The binder covered a patch of an antibiotic biosynthesis monooxygenase from Pseudomonadota where helices meet strands. Aromatic and aliphatic side chains formed much of this surface, with acidic residues and exposed backbone nearby. The binder was a nanobody, numbered here sequentially like the target. None of these designs was made or assayed, and all structures and outcomes were computed.

Target: MIEGLGFCVLYRARVHPDKESKYVAAWSRLTLRLRAERGALGSRLHRGGDGLWYAYAQWPSEEARAAAFRLPSVDPAAEAEVVDSIIEYFPEIHLDPVEDHLVPITSPLTM

Starting nanobody: QVQLQESGGGLVQAGGSLRLSCAASGTTYNIYLMGWYRQAPGKERELVAGIYRNGRTNYADSVKGRFTISRDNAKNTVYLQMNSLKPEDTAVYYCAVLRARGFSVSDDDYYWGQGTQVTVSS

Structure prediction before any mutation:
Amino acid sequence: MIEGLGFCVLYRARVHPDKESKYVAAWSRLTLRLRAERGALGSRLHRGGDGLWYAYAQWPSEEARAAAFRLPSVDPAAEAEVVDSIIEYFPEIHLDPVEDHLVPITSPLTM
Amino acid sequence: QVQLQESGGGLVQAGGSLRLSCAASGTTYNIYLMGWYRQAPGKERELVAGIYRNGRTNYADSVKGRFTISRDNAKNTVYLQMNSLKPEDTAVYYCAVLRARGFSVSDDDYYWGQGTQVTVSS
């Protein structure tokens, strides 16, 4: 168990090919506001090799996430653009972090 | 919240047609999927037809070629044109909307109408 990362989520979606740039921009706006205003611990968006898009998101707890989503949307316009860009949603996967040995993206050059 | 107003059900003879309507009001900006489910006595509720925000459609095999779903995004209204009705189509028809919360949807994140009875007599 990793303290402070009590609830992690993997979102999976198929994005409309003609709307990928709009999706990334709107996804980013929505994600940054969730981090700034609703207690989210950030997220990383990935283009999957299987043709799906994956977003890994971190929250202090399941209750913290549930409480955030009971409030009005932080950015209804960005949310609408995300929804409009998605062809198909897949079930989110809930993750319980067990070990974390990630390094910062700006790590020094070391081999 | 989303409120749903259904209309158009009733009694019709086999081979006849009906058109169902459902207007959504309230918080509608994140409606991802609108559609119709039906439930006959003693059976589980089943999908009849759905339509996405971008106009893509999905139909149950049992209604393909006979039913047409359409959507007016400006009015947040979904329609089900039911042609060539059979006694097997007799059921309560429920309007449903599925809202997205940006990154995902959940089966718990949908709203249902009260249902409208469709009865097809032999």
């Amino acid at each position: 168990m990793i303290e402070g990362l009590g609830f992690c989520v993997l979102y999976r979606a198929r994005v409309h090919p003609d709307k990928e740039s709009k999706y990334v921009a709107a996804w980013s706006r929505l994600t940054l506001r969730l981090r700034a205003e609703r207690g989210a611990l950030g997220s990383r968006l990935h283009r999957g090799g299987d043709g799906l898009w994956y977003a890994y998101a971190q929250w202090p707890s399941e209750e913290a996430r549930a409480a955030a989503f009971r409030l009005p949307s932080v950015d209804p316009a960005a949310e609408a653009e995300v929804v409009d860009s998605i062809i198909e949603y897949f079930p989110e996967i809930h993750l319980d972090p067990v070990e974390d040995h990630l390094v910062p993206i700006t790590s020094p050059l070391t081999m | 919240q989303v409120q749903l107003q259904e209309s158009g059900g009733g009694l019709v003879q086999a081979g006849g047609s009906l058109r169902l309507s459902c207007a959504a009001s309230g918080t509608t900006y994140n409606i991802y999927l609108m559609g119709w489910y039906r439930q006959a006595p003693g059976k589980e509720r089943e999908l009849v037809a759905g339509i996405y925000r971008n106009g893509r459609t999905n139909y149950a095999d049992s209604v393909k070629g006979r039913f047409t779903i359409s959507r007016d995004n400006a009015k947040n209204t979904v329609y089900l044109q039911m042609n060539s009705l059979k006694p097997e189509d007799t059921a309560v028809y429920y309007c449903a909307v599925l809202r997205a919360r940006g990154f995902s949807v959940s089966d718990d994140d949908y709203y249902w109408g009260q249902g409208t009875q469709v009865t097809v007599s032999s």

Round 1 introduced Tyr29Phe/Arg53Tyr. In CDR1, Tyr29 had packed against target Pro76 and Glu79, hydrogen-bonding to the latter, while Arg53 in CDR2 grazed target Asp84. The predicted verdict was a loss. Tyr53 formed a hydrogen bond with Asp84, but Phe29 made no lasting contact, and the backbone of binder Gly102 released Glu79. Removing the hydroxyl at 29 may have cost more than Tyr53 supplied.

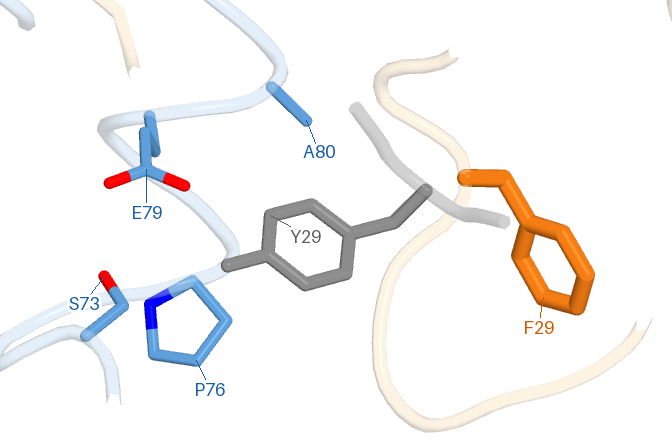
Tyr29Phe near target Pro76 and Glu79, with the old side chain gray, the new one orange and target residues blue. In every panel, a dashed line is a polar contact in that particular model; the text goes by what most predictions agree on, which may be fewer bonds.

Round 2 tried Asn54Asp, at a CDR2 residue without a stable target contact. With this mutation, the binder was predicted to grip more tightly, and it became the baseline. Asp54 only brushed target Ile87, which explained little, although later models placed it within hydrogen-bonding reach of target His16.

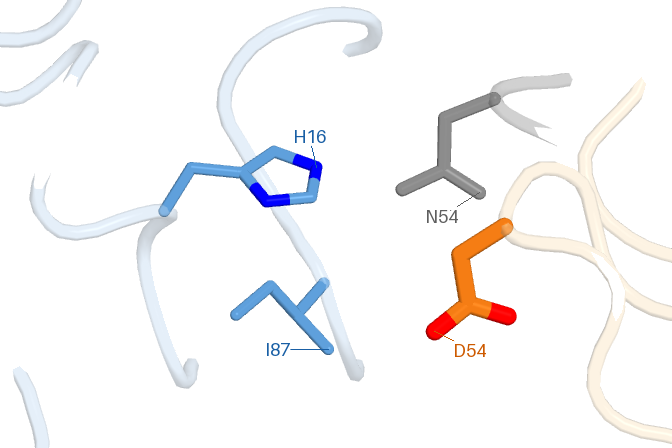
Asn54Asp beside target His16 and Ile87.

Round 3 combined Arg101Gly/Ser104Gly in CDR3. Arg101 had hydrogen-bonded to the backbone of target Phe69, and Ser104 had rested on target Tyr11 while bonding to Glu92. The computed consequence for complex formation was a large loss. The binder could not be placed reliably. Glycine frees the backbone, and adding two so close together may have left the loop too flexible.

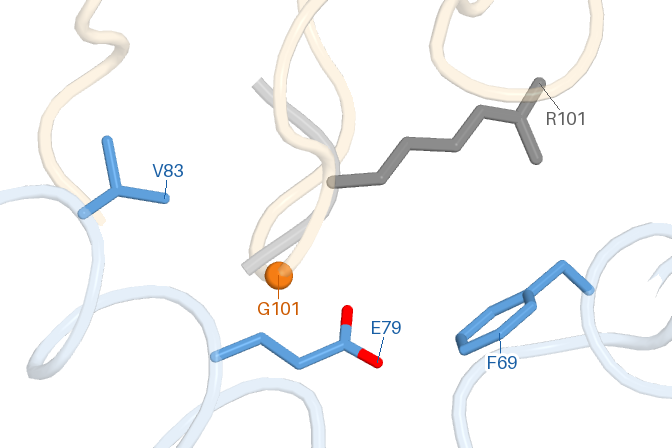
Arg101Gly near target Phe69, Glu79 and Val83.

Round 4 made Asn30His/Phe103Ile. Asn30 had skimmed target Glu79 and Val83, whereas Phe103 sat among target Tyr11, Trp27, Leu30 and Leu34. Scoring predicted a large loss. His30 packed on Glu79 and Ala80, but Ile103 reached only Tyr11 and Ile86, and binder Tyr29 and Arg101 lost their hydrogen bonds. A short, branched side chain probably filled this hydrophobic pocket less well than a ring.

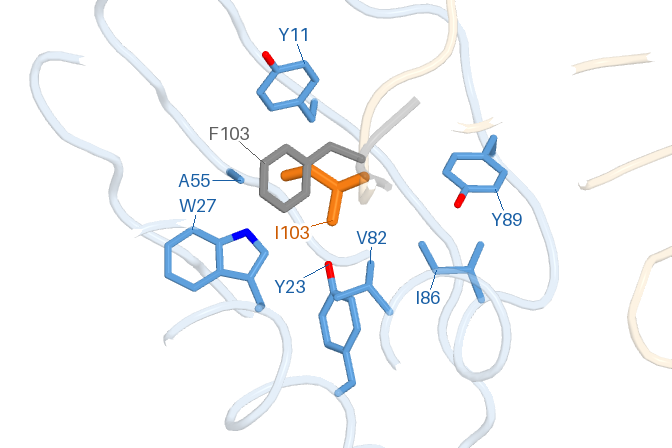
Phe103Ile among target residues including Tyr11, Trp27 and Ile86.

Round 5 tested Arg56His/Ala100Phe/Val105Leu. Arg56 had bonded to the backbone of target Ile87, Ala100 had lain against target Val83 and Tyr89, and Val105 also touched Tyr89. Once these were made, the binder was expected to hold far more loosely. No dependable binding position emerged. Crowding around Tyr89 and histidine's shorter reach were both plausible causes.

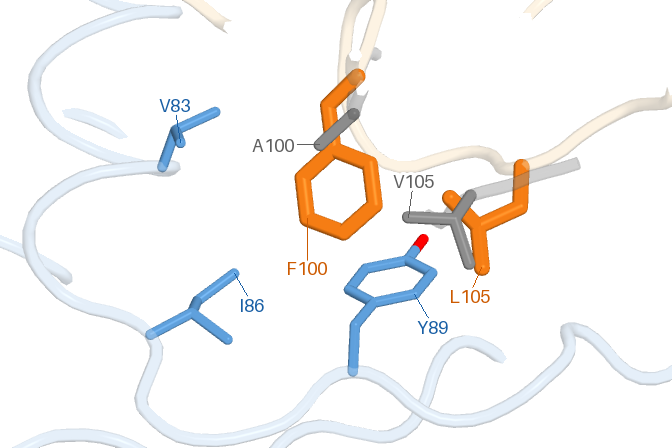
Ala100Phe/Val105Leu beside target Val83, Ile86 and Tyr89.

Round 6 paired Tyr32Phe/Ser104Thr. Tyr32 in CDR1 had packed on target Tyr89 and bonded to its backbone, and Ser104 contacted target Tyr11 and Glu92. The modelled effect on complex formation was a gain, and both mutations entered the baseline. Phe32 settled against Val83, Ile86 and Tyr89, Thr104 kept the serine's contacts, and binder Phe103 reached target Thr31. Shedding the hydroxyl may have let the ring fit its nonpolar neighbors better, although threonine could have shared the credit.

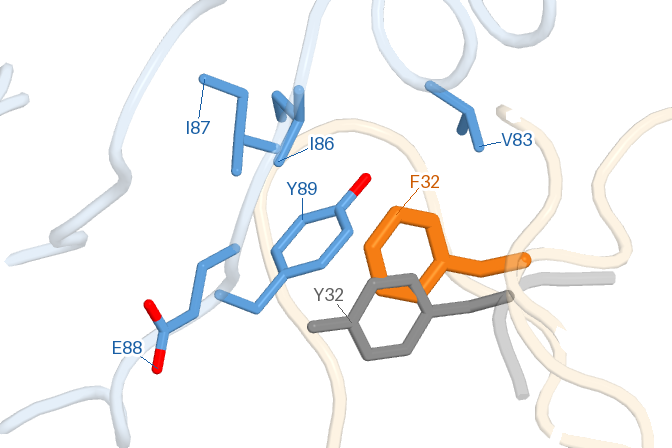
Tyr32Phe beside target Val83, Ile86 and Tyr89.

Round 7 examined Leu33Phe, where the CDR1 leucine had no regular partner on the target. The predicted verdict was neutral, so leucine stayed. Phe33 likewise made no sustained contact, presumably leaving its extra bulk with little to act on.

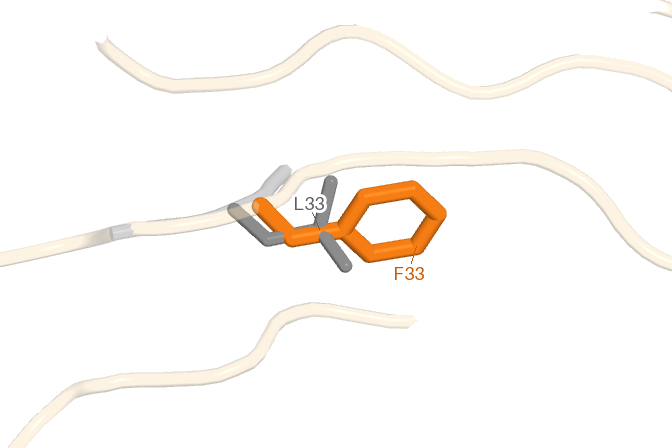
Leu33Phe, with no target residue close enough to show.

Round 8 introduced Tyr29Leu/Phe103Leu. Tyr29 had engaged target Pro76 and Glu79, and Phe103 had filled the pocket of target Tyr11, Trp27, Leu30, Thr31 and Leu34. The mutant was predicted to grip more loosely than the baseline. Leu29 fell out of contact, and Leu103 retained only Tyr11 and Leu30. Hydrophobicity alone apparently did not replace these aromatic side chains.

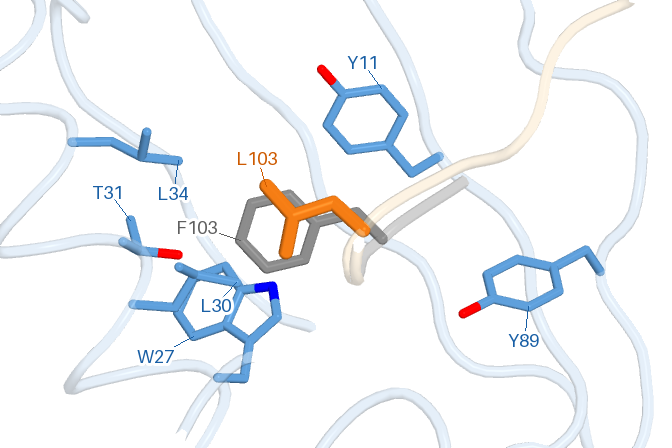
Phe103Leu among target Tyr11, Trp27, Leu30, Thr31 and Leu34.

Round 9 combined Tyr29Arg/Arg101Leu/Gly102Leu. Tyr29 had touched target Pro76 and Glu79, Arg101 had leaned on target Phe69, and the Gly102 backbone had bonded to Glu79 and target Tyr89. For complex formation, the calculation indicated a loss. Arg29 formed a salt bridge with Glu79 and bonded to the target Leu71 backbone, while Leu101 stayed on Phe69. Leu102 packed against target Leu30, Phe69 and Glu79 but gave up the backbone bond to Glu79. The added contacts left the result largely unexplained.

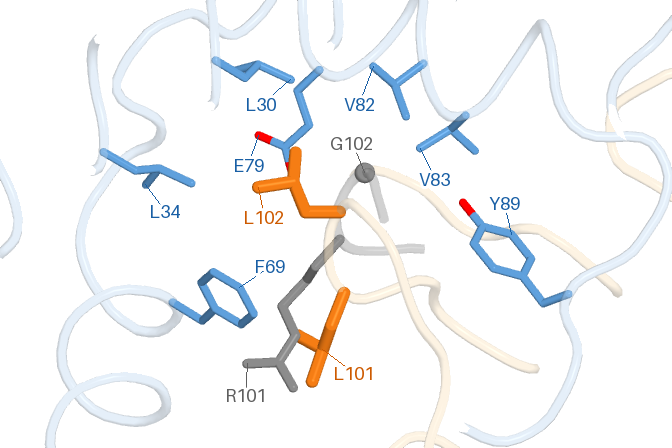
Arg101Leu/Gly102Leu near target Leu30, Phe69, Glu79 and Tyr89.

Round 10 tried Arg101Val/Phe103Leu, replacing the residues on target Phe69 and in the pocket around target Trp27. The computed verdict was a large loss. Val101 still touched Phe69, but Leu103 met only Trp27, Leu30 and Val82, and binder Gly102 lost its bond to target Tyr89. Incomplete pocket filling again seemed a likely contributor.

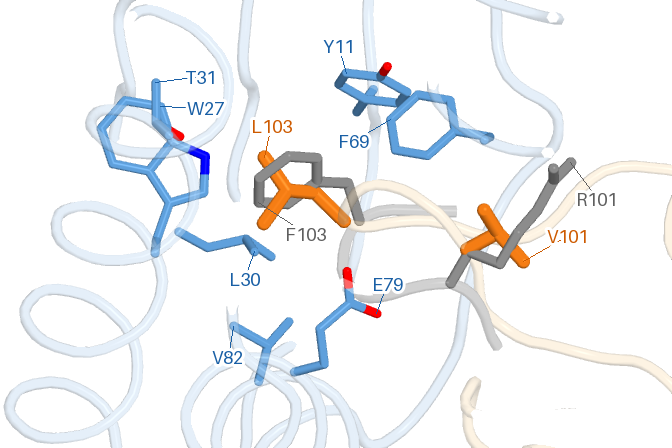
Arg101Val/Phe103Leu near target Tyr11, Trp27, Leu30 and Phe69.

Round 11 made Tyr29Gly/Asp54Ala/Thr104Ser. Tyr29 had contacted target Pro76 and Glu79, Asp54 had bonded to target His16, and Thr104 had met target Tyr11 and Glu92. With these changes, the expected grip was far looser. Ser104 preserved the threonine's contacts, but Gly29 disengaged and Ala54 scarcely reached His16. The polar contacts lost at 29 and 54 were the likelier causes.

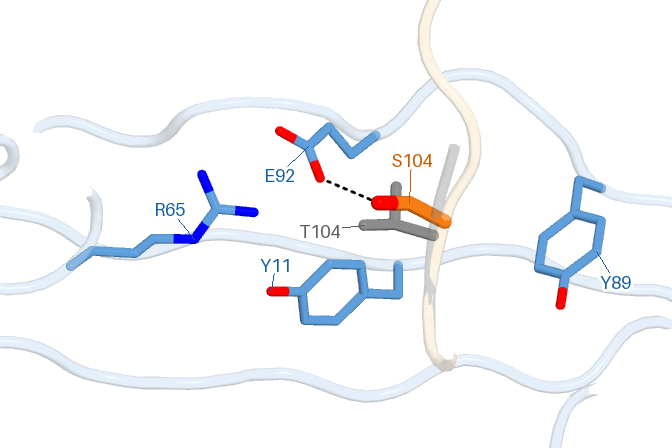
Thr104Ser beside target Tyr11, Tyr89 and Glu92.

Round 12 tested Phe32Tyr/Thr104Gly/Ser106Thr. Phe32 had packed on target Val83, Ile86 and Tyr89, Thr104 had contacted target Tyr11 and Glu92, and Ser106 had no steady partner. The predicted consequence for the complex was a large loss. Tyr32 bonded to the target Ile87 backbone but left Val83 and Ile86. Gly104 kept only glancing contacts, and Thr106 touched Glu92. The poorer ring packing fitted round 6, although it was not isolated as the cause.

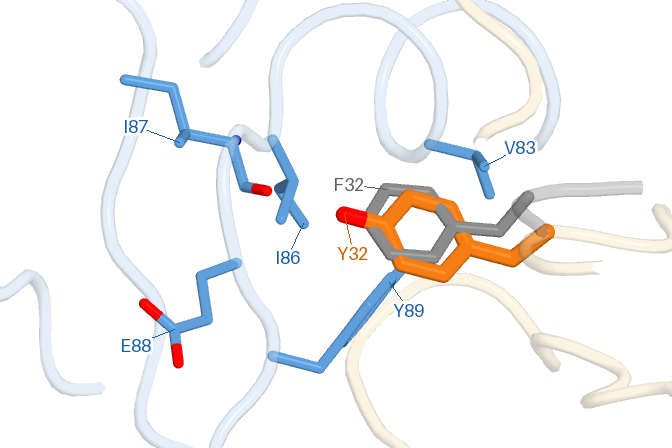
Phe32Tyr beside target Val83, Ile86, Ile87 and Tyr89.

Round 13 introduced Arg53Ser/Arg56Gln/Val105Ala. Arg53 had packed on target Val83 and formed a salt bridge with Asp84, Arg56 had held the target Ile87 backbone, and Val105 had rested on target Tyr89. Scoring predicted a large loss. Ala105 still touched Tyr89, but Ser53 and Gln56 lost contact and the binder shifted. The long, charged arginines had probably helped anchor CDR2.

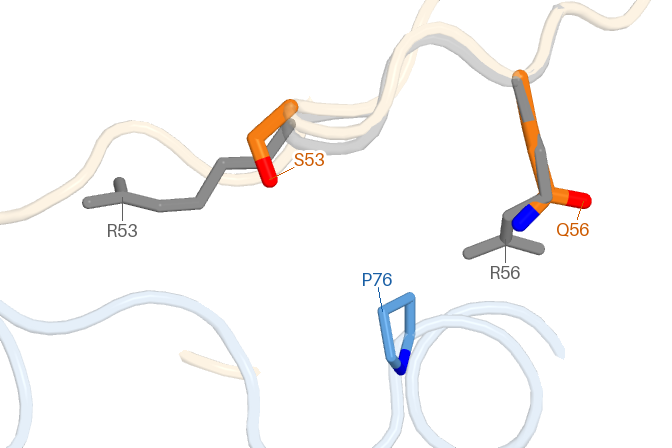
Arg53Ser/Arg56Gln, with the earlier binder superimposed on the mutant model and target Pro76 shown.

Round 14 examined Ala100Pro, where alanine had lain against target Val83 and Tyr89. Once mutated, the binder was predicted to hold more loosely. Pro100 kept both partners, so contacts offered no explanation. Proline restricts backbone angles and lacks an amide hydrogen, either of which might have disturbed CDR3.

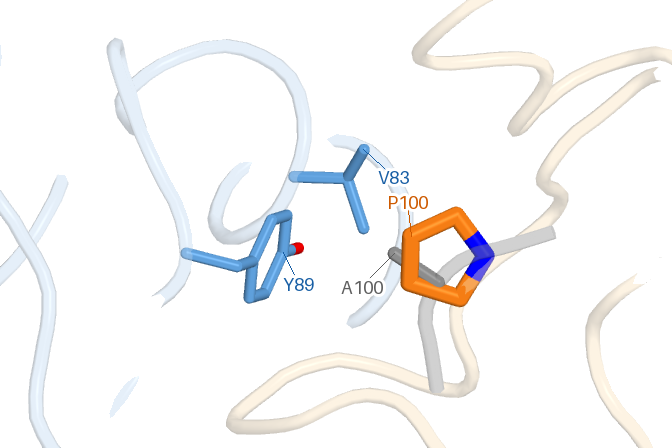
Ala100Pro against target Val83 and Tyr89.

Round 15 combined Leu33Phe/Thr57Ile/Thr104Gly. Neither Leu33 nor the CDR2 residue Thr57 had a stable target contact, while Thr104 had packed on target Tyr11 and bonded to Glu92. The computed effect on complex formation was a gain, and all three mutations joined the baseline. Phe33 and Ile57 stayed off the target, and Gly104 touched it only lightly. However, binder Val105 formed a backbone-to-backbone hydrogen bond with Glu92, and Ser106 packed against the same residue. Glycine may have let the loop settle closer, but it had also appeared in the losses of rounds 3 and 12, so any benefit depended on context.

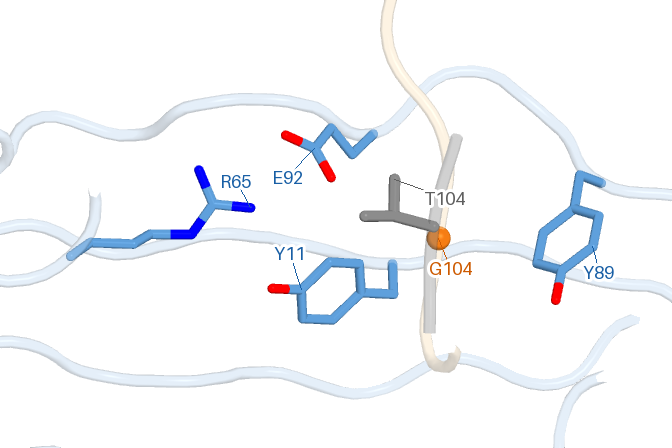
Thr104Gly near target Tyr11, Tyr89 and Glu92.

Round 16 tried Asn58Asp, at a CDR2 position with no consistent target contact. The predicted verdict was neutral, and the baseline stood. Asp58 also stayed clear of the target. Elsewhere, binder Phe32 gained target Glu88 and Arg101 lost its bond to the target Phe69 backbone, changes that may have offset each other.

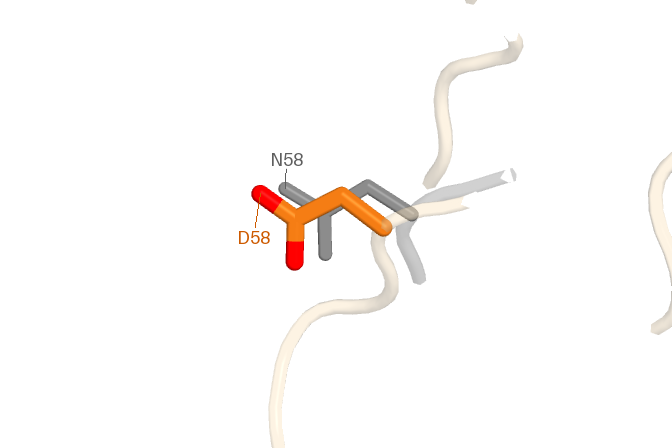
Asn58Asp, with no target residue near enough to draw.

The best design came from round 15 and carried Tyr32Phe/Leu33Phe/Asn54Asp/Thr57Ile/Ser104Gly. It was predicted to bind far better than the starting nanobody, with a confidently modelled interface.

Final nanobody: QVQLQESGGGLVQAGGSLRLSCAASGTTYNIFFMGWYRQAPGKERELVAGIYRDGRINYADSVKGRFTISRDNAKNTVYLQMNSLKPEDTAVYYCAVLRARGFGVSDDDYYWGQGTQVTVSS

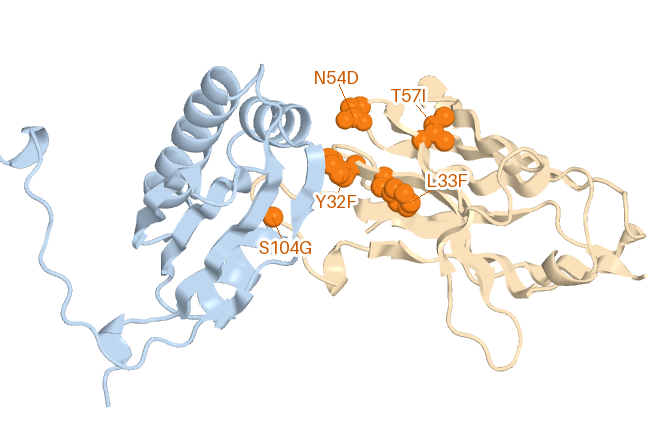
The whole final complex, with the target pale blue, the binder pale orange and side chains that differ from the start as orange spheres.

The predictions favored a hydrophobic center with polar anchors around it. Binder Phe103 filled the pocket of target Tyr11, Trp27, Leu30, Thr31 and Leu34, while Phe32, a small Ala100 and Val105 covered target Tyr89 and its neighbors. Arginines at binder positions 53, 56 and 101 suited target Asp84 and the Ile87 and Phe69 backbones, and aspartate was preferred to asparagine at 54. Binder Asn30 bonded to target Glu79, and the backbones of Gly102 and Val105 held target Tyr89 and Glu92. Position 104 accepted serine, threonine or, in one setting, glycine.

The models disfavored proline at 100 and, always within combined mutations, aliphatic residues at 103, added bulk at 100 and 102, a restored hydroxyl at 32 and removal of the arginines. Every design that replaced Tyr29 also fared worse, although that residue was not among the final design's main contacts.